# Mutating a minibinder against AP complex subunit sigma

The target is AP complex subunit sigma from Euthyneura.

Target sequence: MILFFLIVNKQGRVRIRRNYQHCEESVREHRDTAVINKCLQRTNKQCNFFSHETMTVVYRKFTTLSLICGVTKEENELAVQELLNVFMDCLVSYFQNVSELDIVYNMERVYMILDEVIVNGSAAFTSKERVLIPLQLLDAGS

Starting binder: SDDESANVNPADFNEQELQDLIDELVATAEDLLALRAAGSGAPNYYYRRRRLRRRIRRLARIIKRVAAYLAAQQ

Structure prediction before any mutation:
């Protein structure tokens, strides 16, 4: 099960957040701070996942942003890495040049993409093309 | 546009203060998304939606000016 998803900047400031397992806000904040700090300390020489307490953290650094996904131990790390790759490909296709400000100015669109890829803590087996159809229709109707 | 964004001097901001502005924009956008999830039946929906969108646009203009200024200092 996917427990949470974060997009953070180089200073560890959260820009996008989803929690798929309910937890109290203080518990979530402590968890997120610890996980973010560990992610930011990792170098490009290290693999893109690590153990944290009872979960596996899978992350991907992209430009000035880090995508961070916490999952239960039974989740396949390679499948979650591919999920992060699909999500990034969707952002790049939609925004062309993905920056922190593109994320922040367009949070509604970013959450729409995220919610097509992750549904109630489960990876949706879908394509970039299928993910982007609702956004293309919404933009054409505007 | 609002005169408040036009009155902001980008030179008065450092990188930390820019990040604080962006945090405020993120929090305001999260409030808007929560309001939309509650639906148009929520109390004062259209008034609250308009205020949140106006605040988001104001913050975005300030952030754009501050970010451009700080980038030019490098």
């Amino acid at each position: 099960m996917i427990l949470f998803f974060l997009i953070v900047n180089k200073q560890g400031r959260v820009r996008i957040r989803r929690n798929y397992q309910h937890c109290e806000e203080s518990v979530r904040e402590h968890r997120d701070t610890a996980v973010i700090n560990k992610c930011l300390q990792r170098t490009n020489k290290q693999c893109n996942f690590f153990s944290h307490e009872t979960m596996t953290v899978v992350y991907r650094k992209f430009t000035t942003l880090s995508l961070i996904c916490g999952v239960t131990k039974e989740e396949n790390e390679l499948a979650v890495q591919e999920l992060l790759n699909v999500f990034m490909d969707c952002l790049v296709s939609y925004f062309q040049n993905v920056s922190e400000l593109d994320i922040v100015y367009n949070m509604e669109r970013v959450y729409m993409i995220l919610d097509e890829v992750i549904v109630n803590g489960s990876a949706a087996f879908t394509s970039k093309e299928r993910v982007l159809i609702p956004l293309q229709l919404l933009d054409a109707g505007s | 546009s609002d005169d408040e964004s036009a009155n902001v001097n980008p030179a008065d901001f450092n990188e930390q203060e820019l990040q604080d502005l962006i945090d405020e924009l993120v929090a305001t956008a999260e409030d808007l998304l929560a309001l939309r999830a509650a639906g148009s039946g929520a109390p004062n929906y259209y008034y609250r939606r308009r205020r949140l969108r106006r605040r988001i646009r104001r913050l975005a203009r300030i952030i754009k000016r501050v970010a451009a200024y700080l980038a030019a200092q490098q």

All structures here are predicted, and the binding outcomes are computed from them rather than measured.

## Valine 26 to methionine

The starting binder is the first baseline. Its Val26, in helix 1, rests against target Arg15, Val104 and Met107. Is binding preserved with methionine here?

Result: No, predicted binding is greatly reduced, and the mutant has no reliable pose. The site probably suits a compact, nonpolar side chain, and methionine is too long.

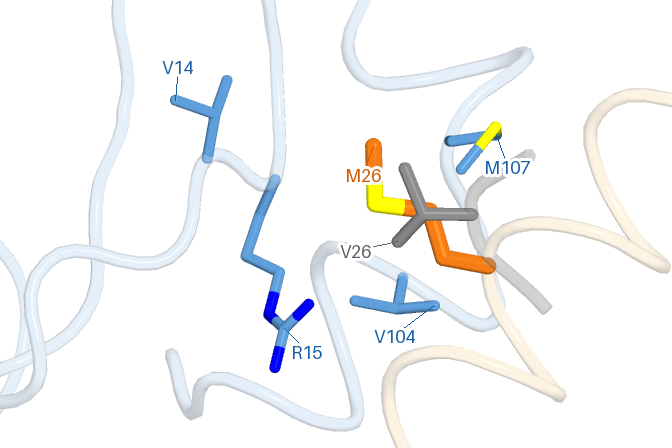
Valine 26 to methionine, with the old side chain gray, the new one orange, and target Val14, Arg15, Val104 and Met107 blue. These views use one predicted model apiece and draw its polar contacts as dashes; the text goes by what most predictions agree on, which may be fewer bonds.

## Alanine 60 to serine

Binder Ala60, in helix 2, touches target Tyr105 and hydrogen-bonds to it through the binder backbone. Should we expect serine to boost binding?

Result: No, expect essentially no change. Serine keeps the packing but loses the hydrogen bond, which suggests that the bond matters little. Alanine stays.

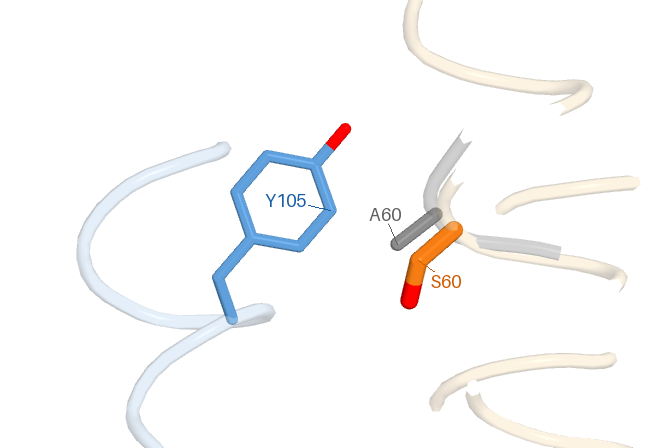
Alanine 60 to serine, beside target Tyr105.

## Leucine 25 to tryptophan and lysine 64 to tyrosine

In the binder, Leu25 of helix 1 lies against target Val104 and Tyr105, while Lys64 of helix 2 only grazes Tyr105. Does this pair of aromatic replacements improve binding?

Result: No, a large regression is predicted, with no dependable placement on the target. Tryptophan may crowd the surface that leucine fits, but the two mutations' effects cannot be separated.

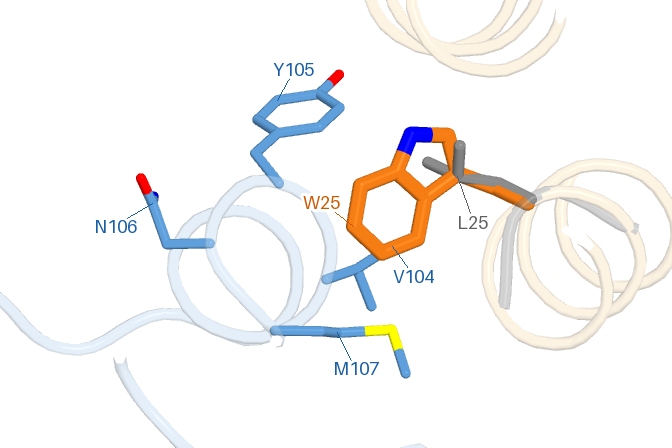
Leucine 25 to tryptophan, overlaid on the baseline pose near target Val104, Tyr105, Asn106 and Met107.

## Glutamine 19 to tyrosine

Binder Gln19, in helix 1, hydrogen-bonds to target Asn9 and Arg15 and leans on Arg13. Does tyrosine enhance binding?

Result: No, it sharply reduces predicted binding and leaves the pose uncertain. A bulky ring probably cannot replace an amide, which both donates and accepts hydrogen bonds within a small space.

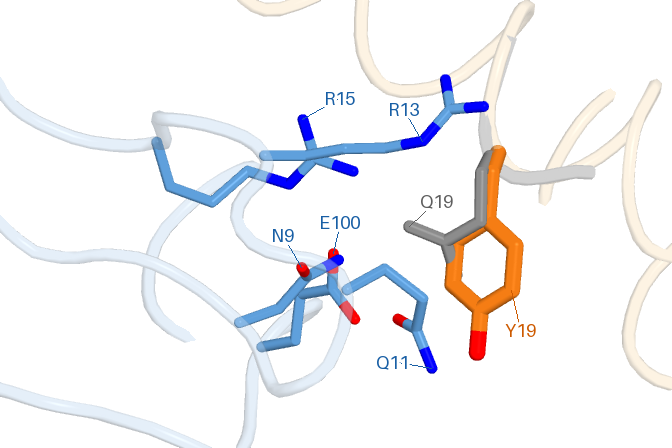
Glutamine 19 to tyrosine, among target Asn9, Gln11, Arg13, Arg15 and Glu100.

## Glutamate 30 to tyrosine

Binder Glu30, in helix 1, forms a salt bridge with target Arg17. Could tyrosine cost the binder some of its grip?

Result: Yes, the modelled grip loosens greatly, and no convincing complex emerges. Lost negative charge, added bulk or both may be responsible.

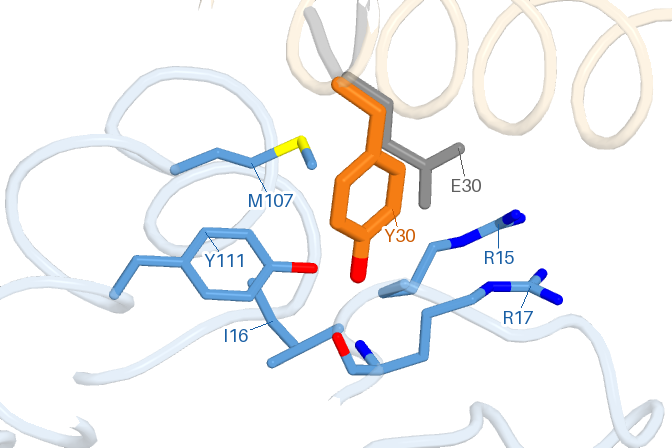
Glutamate 30 to tyrosine, overlaid on the baseline pose near target Arg17, Met107 and Tyr111.

## Aspartate 20 to tryptophan

Binder Asp20, in helix 1, makes a salt bridge with target Arg13. If we introduce tryptophan, should the binder improve?

Result: No, expect a steep decline. The mutant cannot be placed with confidence, plausibly because a large neutral ring cannot balance the arginine's charge.

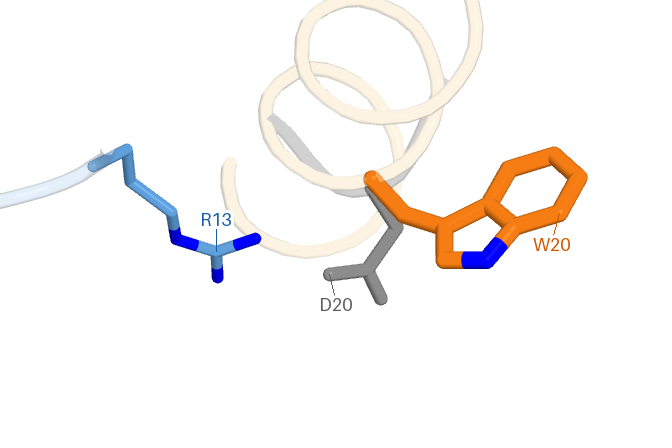
Aspartate 20 to tryptophan, overlaid on the baseline pose beside target Arg13.

## Valine 26 to aspartate

Binder Val26 touches the target's positively charged Arg15 as well as its nonpolar Val104 and Met107. Is binding preserved in the aspartate mutant?

Result: No, computed binding falls far below the baseline, with no trustworthy pose. Aspartate is close to valine in size, so the likely problem is burying a charge against nonpolar neighbors.

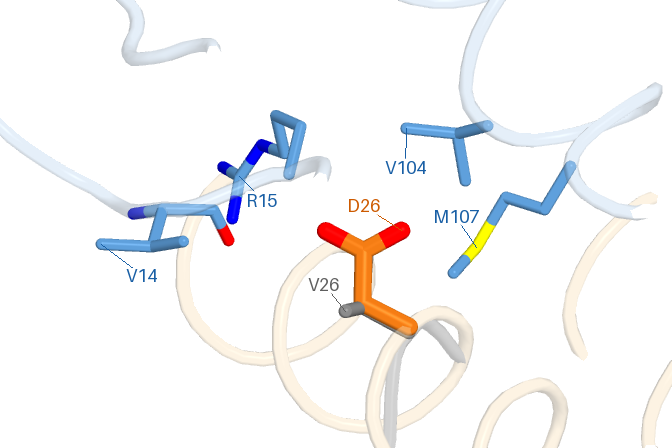
Valine 26 to aspartate, overlaid on the baseline pose near target Val14, Arg15, Val104 and Met107.

## Valine 26 to tryptophan

Tryptophan offers much more nonpolar surface than binder Val26 presents to target Arg15, Val104 and Met107. Should we expect it to boost binding?

Result: No, expect a severe decline. As with methionine, no reliable pose appears, suggesting that hydrophobic character cannot make up for excess size here.

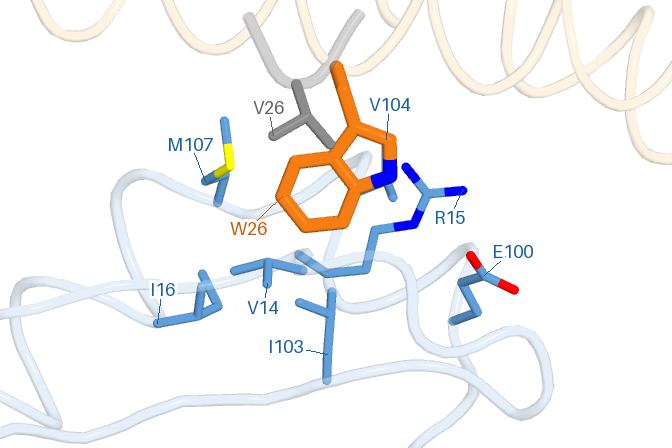
Valine 26 to tryptophan, among target residues including Arg15, Ile103, Val104 and Met107.

## Isoleucine 22 to valine

Binder Ile22, in helix 1, nestles against target Arg15, Leu101 and Val104. Does valine, one carbon smaller, represent an improvement?

Result: No, the prediction is a major regression, without a well-defined complex. Isoleucine's extra reach probably fills space that valine leaves empty, so even a conservative mutation can be costly.

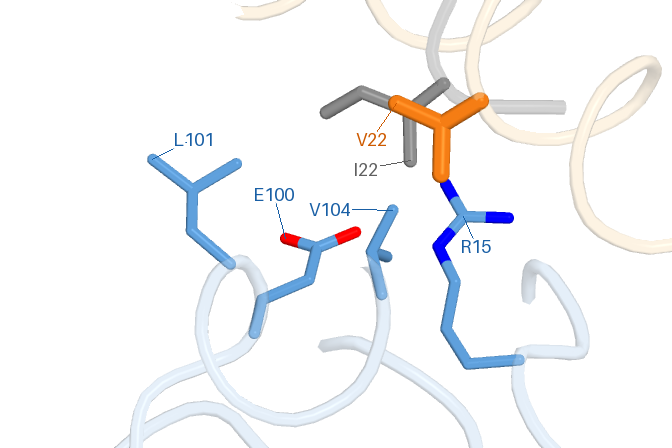
Isoleucine 22 to valine, near target Arg15, Glu100, Leu101 and Val104.

## Glutamine 19 to asparagine

Binder Gln19 hydrogen-bonds to target Asn9 and Arg15 and contacts Arg13. Does asparagine, with the same amide on a shorter arm, enhance binding?

Result: Yes, it enhances predicted binding, and this mutant becomes the baseline. Asn19 keeps those contacts and adds a hydrogen bond to target Gln11. This polar site seems to favor a short amide over either a longer one or a ring.

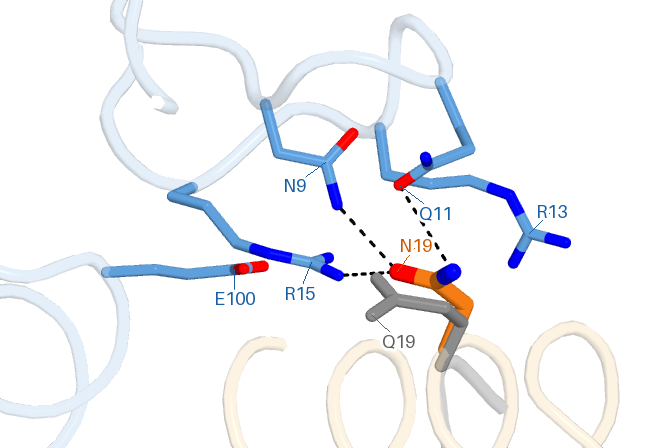
Glutamine 19 to asparagine, among target Asn9, Gln11, Arg13, Arg15 and Glu100.

## Glutamine 16 to glutamate and isoleucine 63 to valine

Binder Gln16, in helix 1, just brushes target Arg13, and binder Ile63, in helix 2, skims target Leu101 and Tyr105. Could mutating both cost some grip?

Result: No, the predicted grip tightens, and both mutations join the baseline. The new residues touch the same partners just as lightly, so contacts do not explain the gain. Glutamate may attract Arg13 from a distance, but neither mutation can be credited alone.

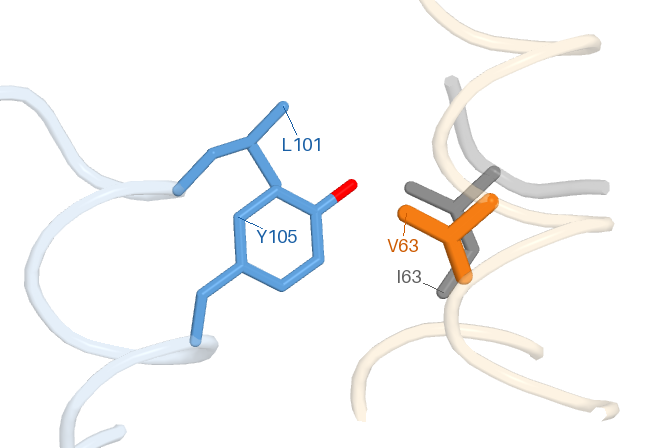
Isoleucine 63 to valine, near target Leu101 and Tyr105.

## Aspartate 23 to tyrosine

Binder Asp23, in helix 1, forms salt bridges with target Arg13 and Arg15. If we introduce tyrosine, should we expect improvement?

Result: No, expect a large decline, with no credible bound arrangement. A small carboxylate likely suits these arginines far better than a bulky, uncharged ring.

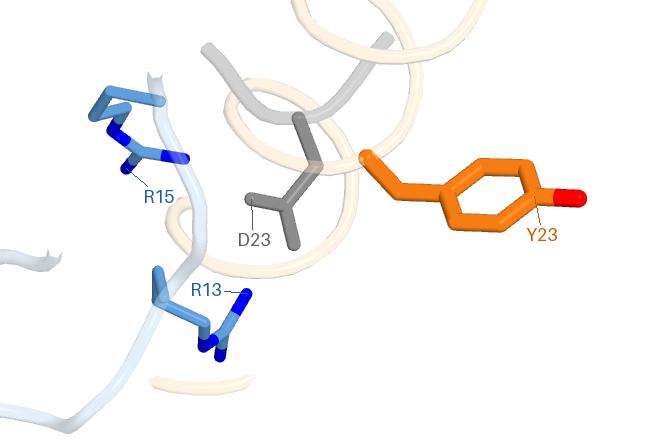
Aspartate 23 to tyrosine, overlaid on the baseline pose beside target Arg13 and Arg15.

## Alanine 60 to tryptophan

In the current baseline, binder Ala60 simply rests on target Tyr105. Is binding preserved with the much larger tryptophan?

Result: Yes, predicted binding is essentially preserved. Trp60 reaches target Leu101 as well as Tyr105, while binder Leu25 loses its packing against Tyr105. The gain and loss may cancel, and the baseline keeps alanine.

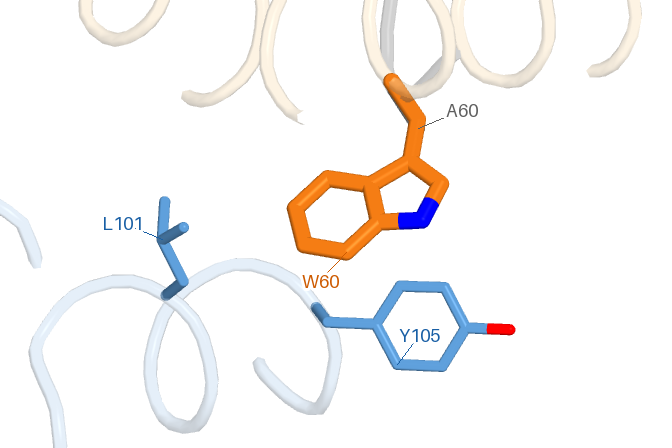
Alanine 60 to tryptophan, beside target Leu101 and Tyr105.

## Glutamate 30 to arginine

Binder Glu30 pairs with target Arg17 in a salt bridge. Should we expect arginine, with the opposite charge, to boost binding?

Result: No, expect a decline. Arg30 loses the bridge and makes only glancing contact with target Met107. Together with the tyrosine mutant, this suggests a preference for an acidic side chain of moderate size.

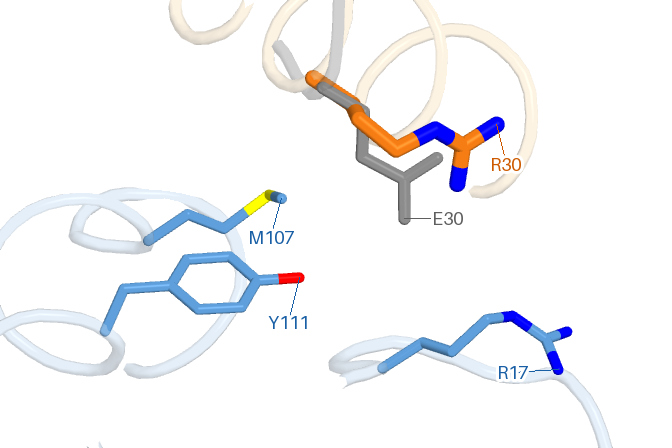
Glutamate 30 to arginine, near target Arg17, Met107 and Tyr111.

## Alanine 29 to glutamine

Binder Ala29, in helix 1, sits against target Met107. Does the glutamine mutant represent an improvement in binding?

Result: Yes, an improvement is predicted, and it becomes the baseline. Gln29 keeps the Met107 contact and hydrogen-bonds to the backbone of target Val104, probably anchoring the helix better. Meanwhile, binder Glu30 trades its salt bridge with target Arg17 for packing against Met107 and a hydrogen bond to target Tyr111, so that bridge appears replaceable.

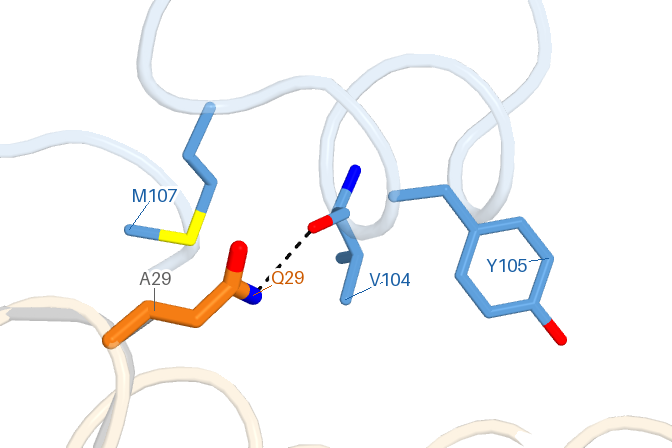
Alanine 29 to glutamine, near target Val104, Tyr105 and Met107.

## Alanine 60 to lysine

Binder Ala60 still lies against target Tyr105. Does a long, positively charged lysine enhance binding?

Result: No, computed binding is about the same, and lysine is not kept. Lys60 retains the packing and hydrogen-bonds to the backbone of Tyr105, while binder Val63 also settles against that tyrosine. These additions may be too exposed to water to count for much.

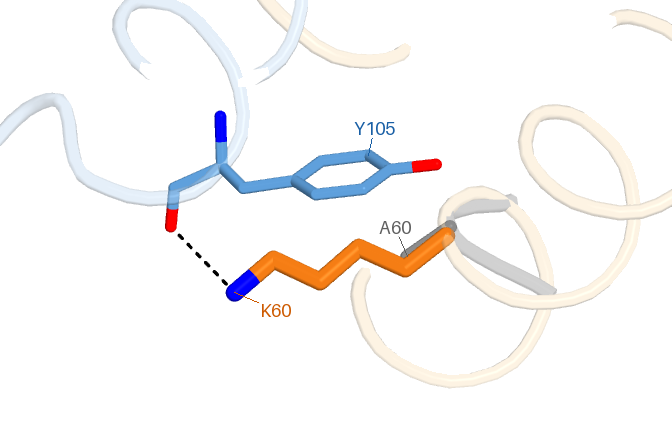
Alanine 60 to lysine, beside target Tyr105.

## Alanine 60 to methionine

Methionine puts a flexible, nonpolar chain where binder Ala60 meets target Tyr105. Could it cost the binder some grip?

Result: No, the modelled grip stays much as before, and alanine remains. Binder Met60, Val63 and Lys64 all pack against Tyr105, while binder Glu30 loses its packing with target Met107. Position 60 seems to have room for varied side chains without rewarding them.

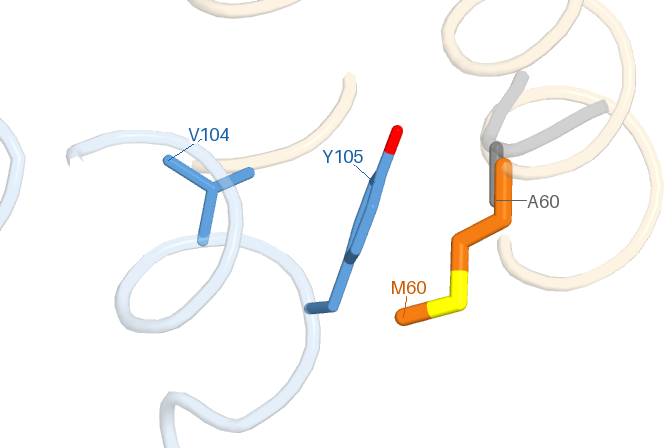
Alanine 60 to methionine, near target Val104 and Tyr105.

## Lysine 64 to arginine

Binder Lys64 now makes a backbone hydrogen bond to target Tyr105. If we introduce arginine, should the binder improve?

Result: No, expect no meaningful change. Arg64 keeps both the positive charge and the bond, which presumably depends little on the side chain. The baseline retains lysine.

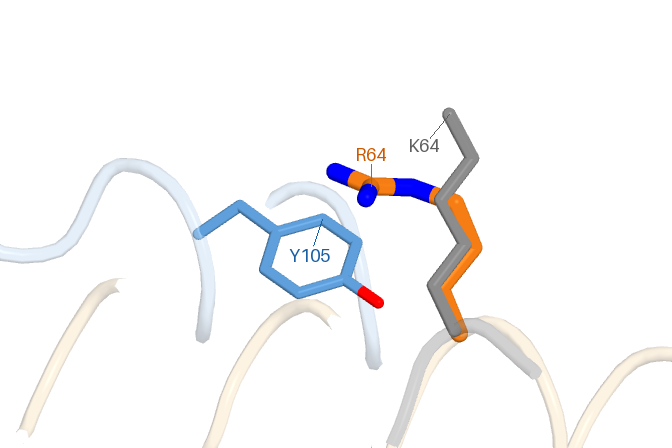
Lysine 64 to arginine, beside target Tyr105.

## Valine 26 to glutamate

Binder Val26 remains tucked against target Arg15, Val104 and Met107. Is binding preserved with glutamate, which reaches farther than aspartate?

Result: No, predicted binding is greatly reduced. Glu26 forms a salt bridge with Arg15, hydrogen-bonds to the target backbone at Arg15 and Ile16, and lies against Arg15 and Met107, while binder Val63 gains packing with target Tyr105. However, position 26 no longer packs against Val104. The new polar contacts probably cannot repay the cost of burying a charge and losing valine's snug fit.

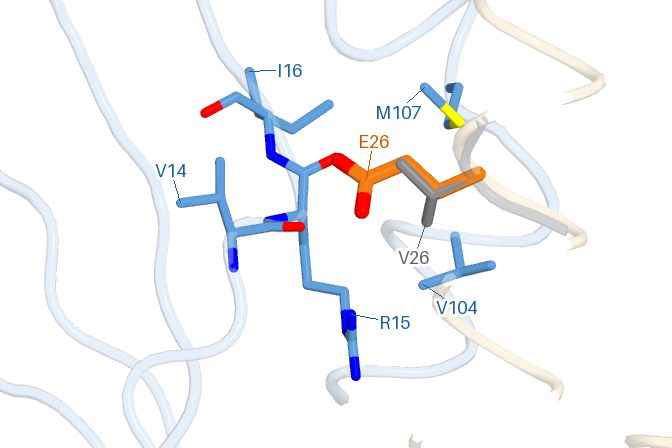
Valine 26 to glutamate, among target Val14, Arg15, Ile16, Val104 and Met107.

## The final design and what the target wants

The best design combines glutamine 16 to glutamate, glutamine 19 to asparagine, alanine 29 to glutamine and isoleucine 63 to valine. It is predicted to bind far better than the starting binder, and its interface is modelled with confidence.

Final binder: SDDESANVNPADFNEEELNDLIDELVATQEDLLALRAAGSGAPNYYYRRRRLRRRIRRLARIVKRVAAYLAAQQ

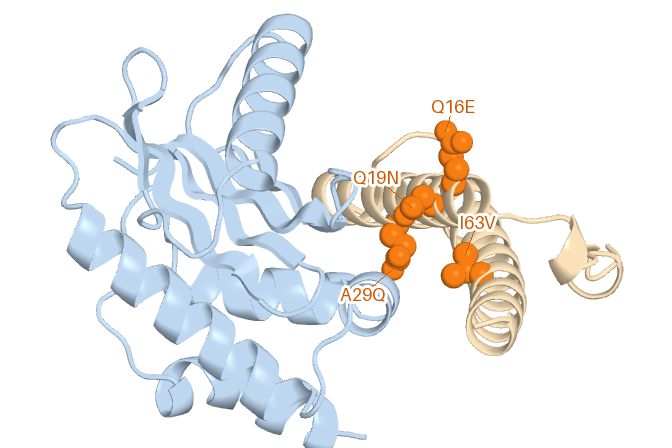
The final complex, with the target pale blue, the binder pale orange and the side chains that differ from the start as orange spheres.

The predictions favor an interface carried by binder helix 1, with closely fitted nonpolar side chains at its center. Binder Ile22, Leu25 and Val26 gather around target Val104. Position 22 appears to need isoleucine's reach, and position 26 a compact, uncharged valine.

Around that center, they favor acids and amides. Binder Asp20 pairs with target Arg13, and binder Asp23 with target Arg13 and Arg15. A short amide at binder position 19 suits target Asn9, Gln11 and Arg15, while a longer one at position 29 reaches the backbone of target Val104. Glutamate is the best of the residues tried at position 30. Binder Leu33 contacts target Glu108 and Tyr111, and binder Arg36 pairs with Glu108, though neither position is tested.

On helix 2, the mutations at position 60 and arginine at position 64 make little predicted difference. The changes to avoid are aromatic rings at binder positions 19, 20, 23 and 30, charge reversal at 30, a shorter side chain at 22, and added bulk or negative charge at 26, even when new contacts form.